Mutating a helical minibinder against a BrnT family toxin

The target is a bacterial BrnT family toxin: MNYEFDPAKNESNLGKHGLSLTDAEGFEWETAIVREDTRMKYAEPRFEATGYIGDRLHVMIYCRRSDAVRVISLRKANKREEKRYAET

The starting binder has 75 residues: DEKEELIGLRMAIIIAYRAFKKEVKKVGDEKFEEVLEELKEDLAEIRKIKDAEEFRRASKEFLRIVFENMKLMAQ

Predicted complex (target, then binder):
């Protein structure tokens, strides 16, 4: 799995969530749940994945590229998102 | 009750799979890597089961297989 990101987005993510977007390299896709992010009209489709990095559930917002996942944001899942993951 | 049991089983199979994967990666034995790949596919199929009775039976069998192979790896 190839990952890419905008350095400006990485800086913002570090400031807001204390996580580097490079942490996405540990994301476990095979047990993740994925849905399209339709909260806004984006220039390209955005997706929300909830899955494990290490022993903690995370939420990744990303776009699909031909050979890569372009990571937009990454943060720890909150309690509501953990509950949804367990129920899905 | 049944609803909480099913939620618990849904999380249990995910947790068991992840624990097994972690141990297989430590050991590096091709036999267990093949079992891991089969369980990966089984997990994906079990998570799609909508019938509660079928899901429970498949989930419990999945857990049994994981635990047996964890024991074999520990020998």
């Amino acid at each position: 799995m190839n990952y890419e990101f905008d350095p400006a987005k990485n800086e913002s993510n570090l400031g807001k969530h204390g996580l580097s977007l490079t942490d996405a390299e540990g994301f476990e896709w095979e047990t993740a749940i994925v849905r399209e992010d339709t909260r806004m009209k984006y220039a390209e489709p955005r997706f929300e994945a909830t899955g494990y990095i290490g022993d903690r559930l995370h939420v990744m917002i990303y776009c699909r590229r031909s050979d890569a996942v372009r990571v937009i944001s990454l943060r720890k899942a909150n309690k509501r998102e953990e509950k949804r993951y367990a129920e899905t | 009750d049944e609803k909480e049991e099913l939620i618990g089983l849904r999380m249990a199979i995910i947790i068991a799979y992840r624990a097994f994967k972690k141990e297989v990666k430590k050991v590096g034995d091709e036999k267990f890597e093949e079992v891991l790949e089969e369980l990966k596919e089984d997990l994906a199929e079990i998570r799609k089961i909508k019938d509660a009775e079928e899901f429970r039976r498949a989930s419990k069998e999945f857990l049994r297989i994981v635990f047996e192979n964890m024991k074999l790896m520990a020998q």

The site combines a loop region of the target, including acidic Glu28 and Glu30, with its Tyr52 region and its C-terminal end. From the binder's first helix, Ile7, Met11 and Ile14 cover target Thr31, Tyr85, Ala86 and Glu87, while Arg10 hydrogen-bonds to the backbone of target Thr88. Binder Arg18 reaches target Glu28, Tyr52 and Gly54. Binder Tyr17, Lys21 and Lys40 gather around target Glu30, and binder Arg47 meets target Thr31.

All structures and outcomes here are computational predictions, with no experimental confirmation. Each step mutates the parent, the best binder so far, and residues belong to the binder unless marked as the target's.

Step 1. Ile7Trp, Tyr17Arg and Lys40Gly are predicted to impair binding severely, leaving no reliable bound arrangement. In the parent, Tyr17 and Lys40 hold target Glu30 through a hydrogen bond and a salt bridge. Disturbing these while crowding tryptophan against target Ala86 and Glu87 may be too much at once.

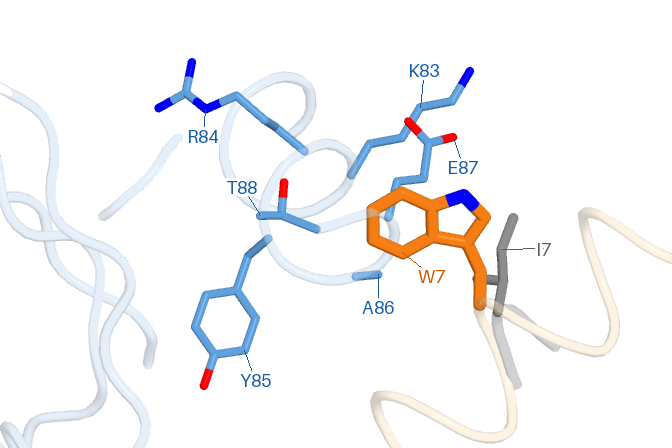
Ile7Trp, overlaid on the parent's pose near target Ala86 and Glu87, with the old side chain gray, the new one orange and target residues blue. The close-ups each come from a single predicted structure, whose polar contacts are dashed; the description keeps to bonds found in a majority of the models.

Step 2. Lys40Arg with Arg47Trp is expected to reduce affinity. On the second helix, Arg40 still touches target Glu30 but forms no salt bridge, despite keeping the charge. Trp47 gives up arginine's hydrogen bond to the backbone of target Thr31 and finds no lasting contact. Either loss could contribute.

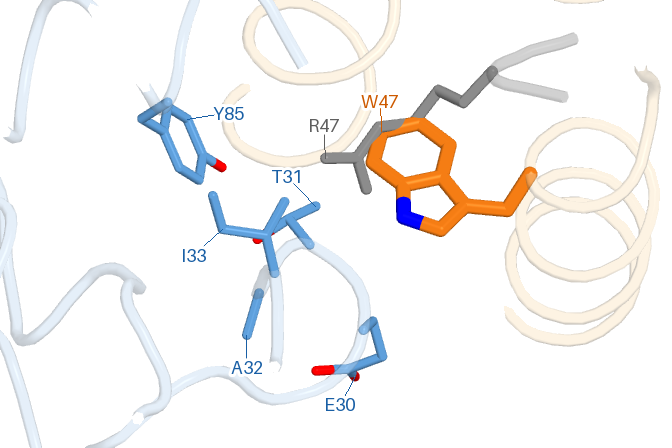
Arg47Trp, with target Glu30, Thr31, Ala32, Ile33 and Tyr85.

Step 3. Pairing Ile14Val with Arg18Glu is predicted to be strongly deleterious, and the binder cannot be placed with confidence. The parent's Arg18 forms a salt bridge with target Glu28, lies against target Tyr52 and hydrogen-bonds to the backbone of target Gly54. Glutamate probably turns that attraction into repulsion, while valine shortens a nearby hydrophobic side chain.

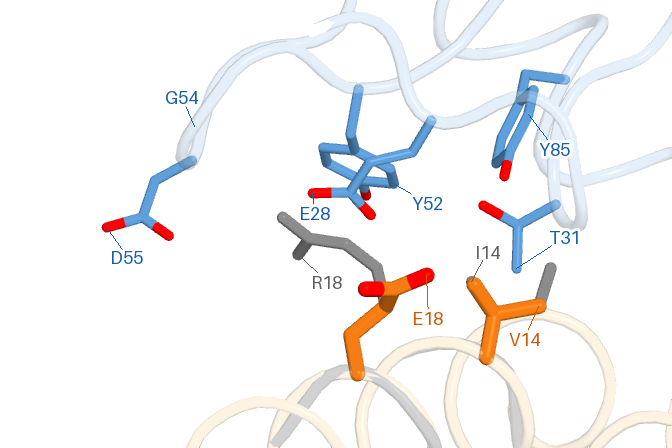
Arg18Glu and Ile14Val, overlaid on the parent's pose, with target Glu28, Thr31, Tyr52 and Tyr85.

Step 4. Glu34Arg, Lys40Leu and Phe62Tyr are predicted to improve binding, and this variant becomes the parent. Leu40 rests against target Glu30 without lysine's salt bridge, so that charge pair appears dispensable. Positions 34 and 62 make no lasting target contact before or after, although Arg10 now touches target Glu87. No single mutation can be credited.

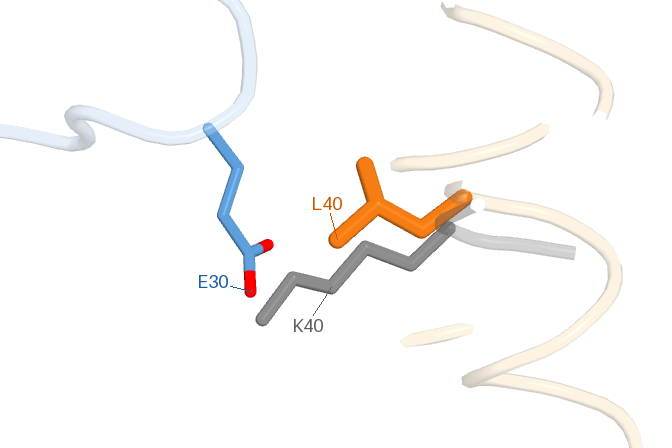
Lys40Leu beside target Glu30.

Step 5. Together, Ile7Val, Ile15Asn and Glu37Ala are expected to enhance affinity, and all are carried forward. The parent's Ile7 touches only target Glu87, whereas Val7 also meets target Ala86, perhaps because the smaller side chain sits more snugly. Asn15 now grazes target Tyr52, and position 37 stays out of contact. Their separate contributions are unknown.

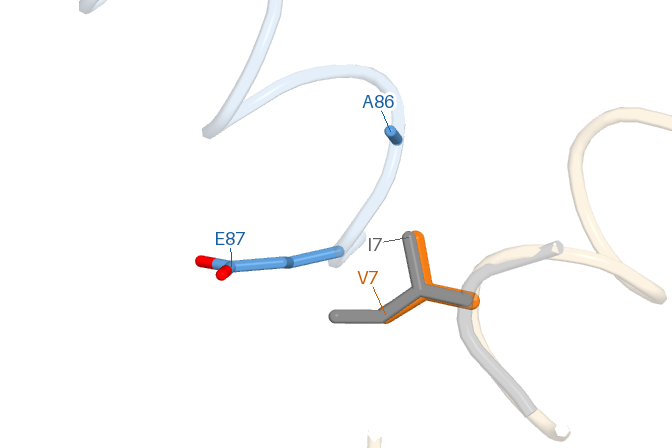
Ile7Val with target Ala86 and Glu87.

Step 6. With Tyr17Glu, Arg18Lys and Arg47Gly, the variant is expected to lose much of its affinity. No dependable complex emerges. Glu17 would put a negative charge where tyrosine hydrogen-bonds to target Glu30, lysine may not reproduce the reach of Arg18, and Gly47 has no side chain to offer target Thr31.

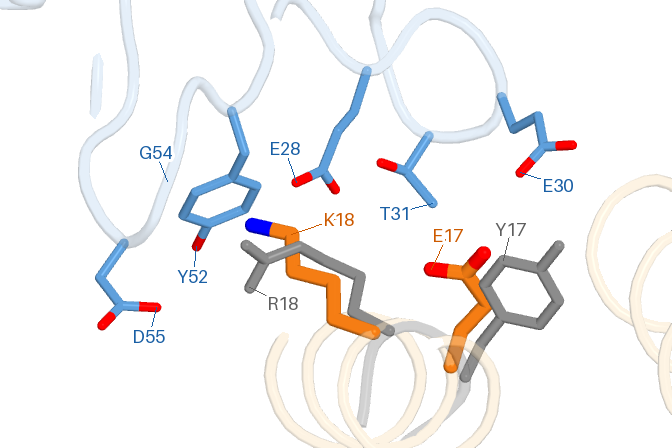
Arg18Lys and Tyr17Glu, superimposed on the parent's pose, with target Glu28, Glu30 and Tyr52.

Step 7. Ile14Val, Lys21Arg and Arg47Glu are predicted to impair binding greatly. Val14 keeps contact with target Thr31 but no longer reaches target Tyr85, and Glu47 cannot donate arginine's hydrogen bond to the target backbone. Since Arg21 preserves the salt bridge to target Glu30, the other two mutations are the likelier causes.

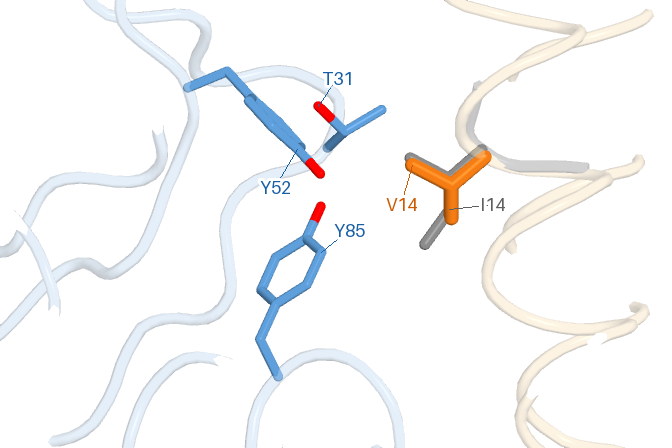
Ile14Val among target Thr31, Tyr52 and Tyr85.

Step 8. The combination of Met11Val, Tyr17Gln and Leu40Lys is predicted to be highly deleterious, and the binder's placement becomes uncertain. The parent's Met11 lies across target Tyr85 and Ala86, which short, branched valine may fail to span. Gln17 removes the ring beside target Thr31, while Lys40 restores the starting residue.

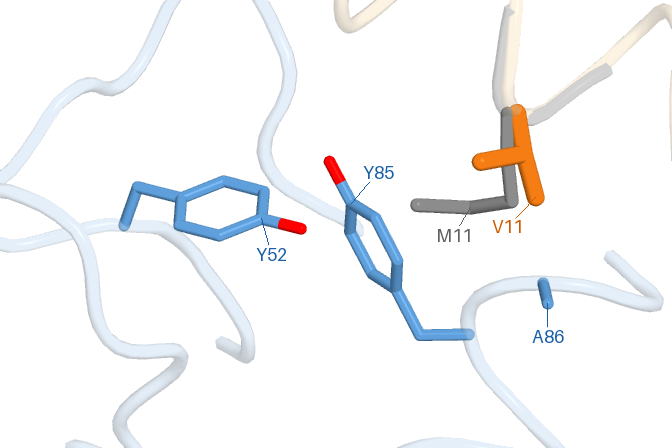
Met11Val with target Tyr52, Tyr85 and Ala86.

Step 9. Asn15His, Leu40Gly and Lys48Ala are expected to reduce affinity. His15 makes fuller contact with target Tyr52, but target Glu30 loses both its contact with position 40 and its hydrogen bond from Tyr17. Glycine may also loosen the second helix. Position 48 has no stable target contact in either form.

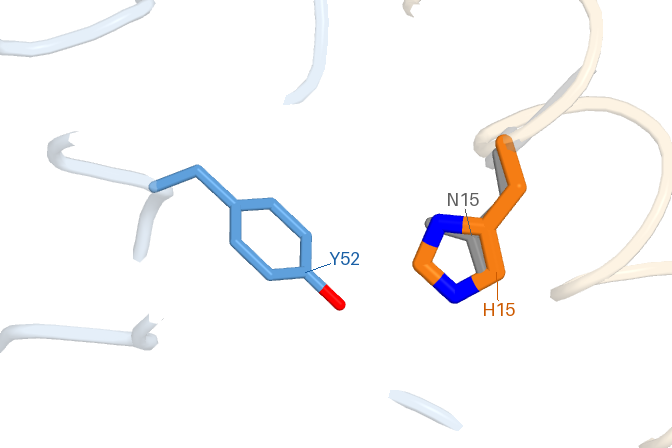
Asn15His next to target Tyr52.

Step 10. Introducing Val7Lys, Met11Glu and Arg18Ala is predicted to impair binding drastically. There is no trustworthy pose to inspect. Plausibly, charges are poorly accommodated where nonpolar side chains cover the target's C-terminal helix, and alanine is too small to replace any of the Arg18 interactions.

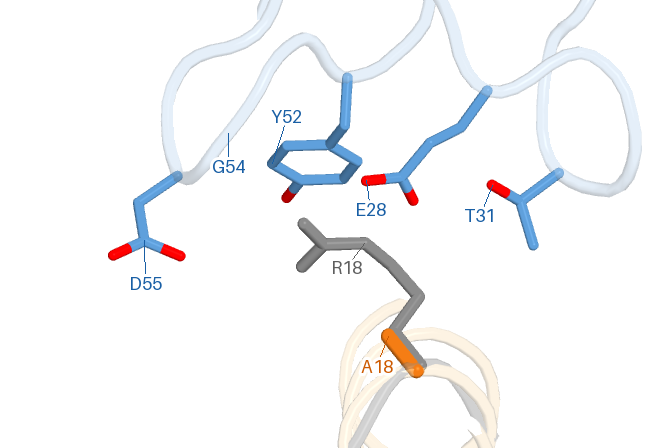
Arg18Ala, overlaid on the parent's pose, with target Glu28, Tyr52 and Gly54.

Step 11. Asp1Ser and Glu38Gln are predicted to be beneficial, and both join the parent. Neither position holds a contact with the target before or after, so the contacts do not explain the gain. One possibility is that removing negative charge suits this acidic site.

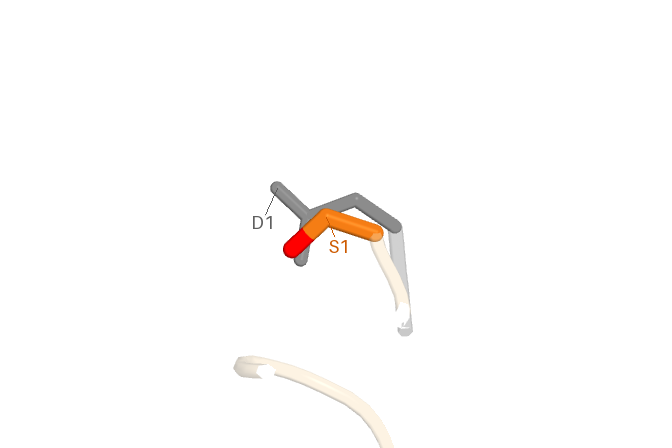
Asp1Ser, with no target residue near enough to be drawn.

Step 12. Tyr17Val with Leu43Ile is predicted to be roughly neutral, and the parent is retained. Val17 loses the hydrogen bond to target Glu30 and only brushes target Thr31, while Ile43 loses leucine's faint contact with that threonine. The Tyr17 hydrogen bond therefore seems less important than the structure alone suggests.

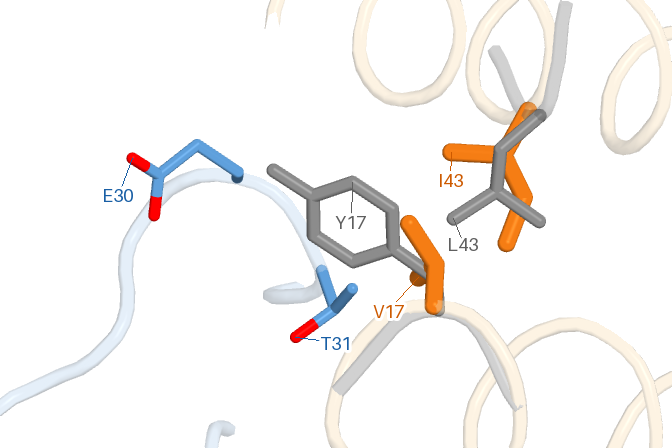
Tyr17Val and Leu43Ile with target Glu30 and Thr31.

Step 13. Arg18Met, Leu40Val and Leu43Pro are expected to reduce affinity sharply, with no well-defined binding mode. Methionine is long but cannot replace arginine's polar bonds to target Glu28 and Gly54. Proline may additionally distort the second helix, because it lacks the backbone hydrogen that helical bonding requires.

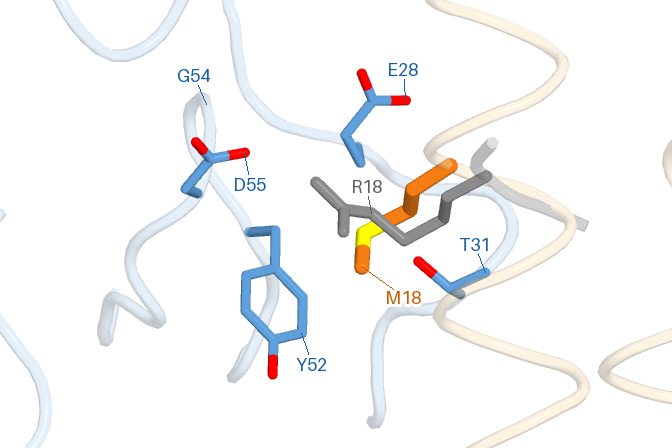
Arg18Met with target Glu28, Tyr52 and Gly54.

Step 14. Taken together, Arg18Ala, Glu23Leu and Leu40Lys are predicted to be severely deleterious. The binder again lacks a reliable position. Glu23 has no lasting target contact in the parent, and Lys40 is compatible with the starting complex, so removal of the Arg18 side chain is the most plausible cause.

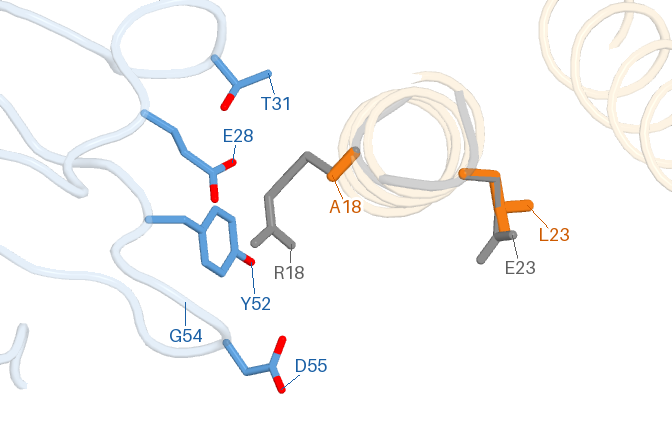
Arg18Ala and Glu23Leu, superimposed on the parent's pose, with target Glu28, Tyr52 and Asp55.

Step 15. Lys3Glu, Val7Lys and Arg18Glu are predicted to impair binding heavily, leaving the docking unresolved. Lys3 lightly touches target Glu87 in the parent, and Arg18 pairs with target Glu28, so both reversals would set like charges near each other. Lys7 may also spoil a compact nonpolar contact.

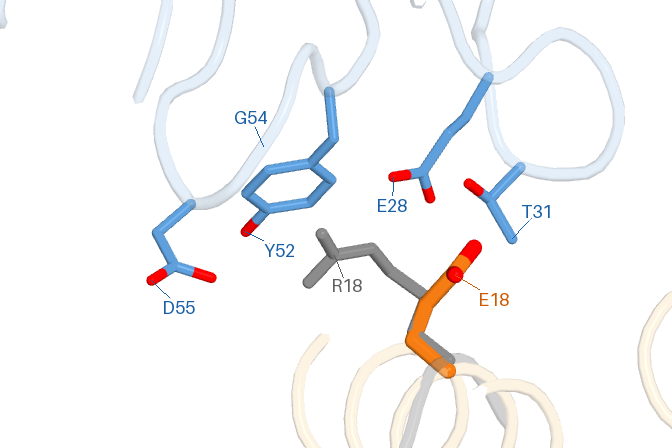
Arg18Glu, overlaid on the parent's pose, with target Glu28, Tyr52, Gly54 and Asp55.

Step 16. Leu43Phe, Glu45Lys and Phe67Glu are expected to leave affinity about the same, and they are not kept. Phe43 settles more fully against target Thr31 and Tyr17 gains packing against target Glu30, but Arg47 loses its hydrogen bond to the target backbone. These changes may offset one another. Positions 45 and 67 remain out of contact.

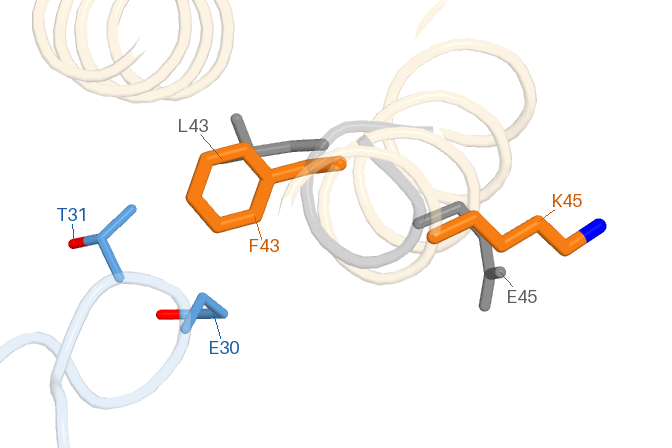
Leu43Phe and Glu45Lys with target Glu30 and Thr31.

The best design overall is the one from step 11: SEKEELVGLRMAIINAYRAFKKEVKKVGDEKFERVLAQLLEDLAEIRKIKDAEEFRRASKEYLRIVFENMKLMAQ

It carries Asp1Ser, Ile7Val, Ile15Asn, Glu34Arg, Glu37Ala, Glu38Gln, Lys40Leu and Phe62Tyr, and is predicted to bind far better than the start. Its confidently modelled interface retains most of the original contacts and includes a salt bridge from Lys22 to target Asp55.

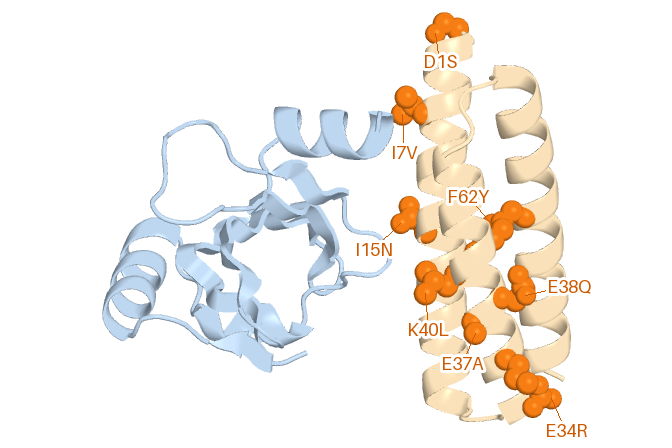
The final complex, with the target pale blue, the binder pale orange and side chains that differ from the start as orange spheres.

The predictions favor a first helix that offers nonpolar side chains to the target's C-terminal helix and positive ones to its acidic loops. That means compact Val7, long Met11 and an Ile14 large enough to reach target Tyr85, with Arg10 bonding to target Thr88. Arg18, Lys21 and Lys22 pair with target Glu28, Glu30 and Asp55, respectively. Arg18 has the strongest support, since every variant lacking it fares far worse, although each also carries other mutations.

On the second helix, the favored design has leucine at position 40 and arginine at 47, while binder positions 17 and 43 appear to tolerate some hydrophobic alternatives. The predictions disfavor combinations that put acidic residues opposite the target's glutamates, charges at positions 7 and 11, or glycine or proline in the contacting stretch of the second helix.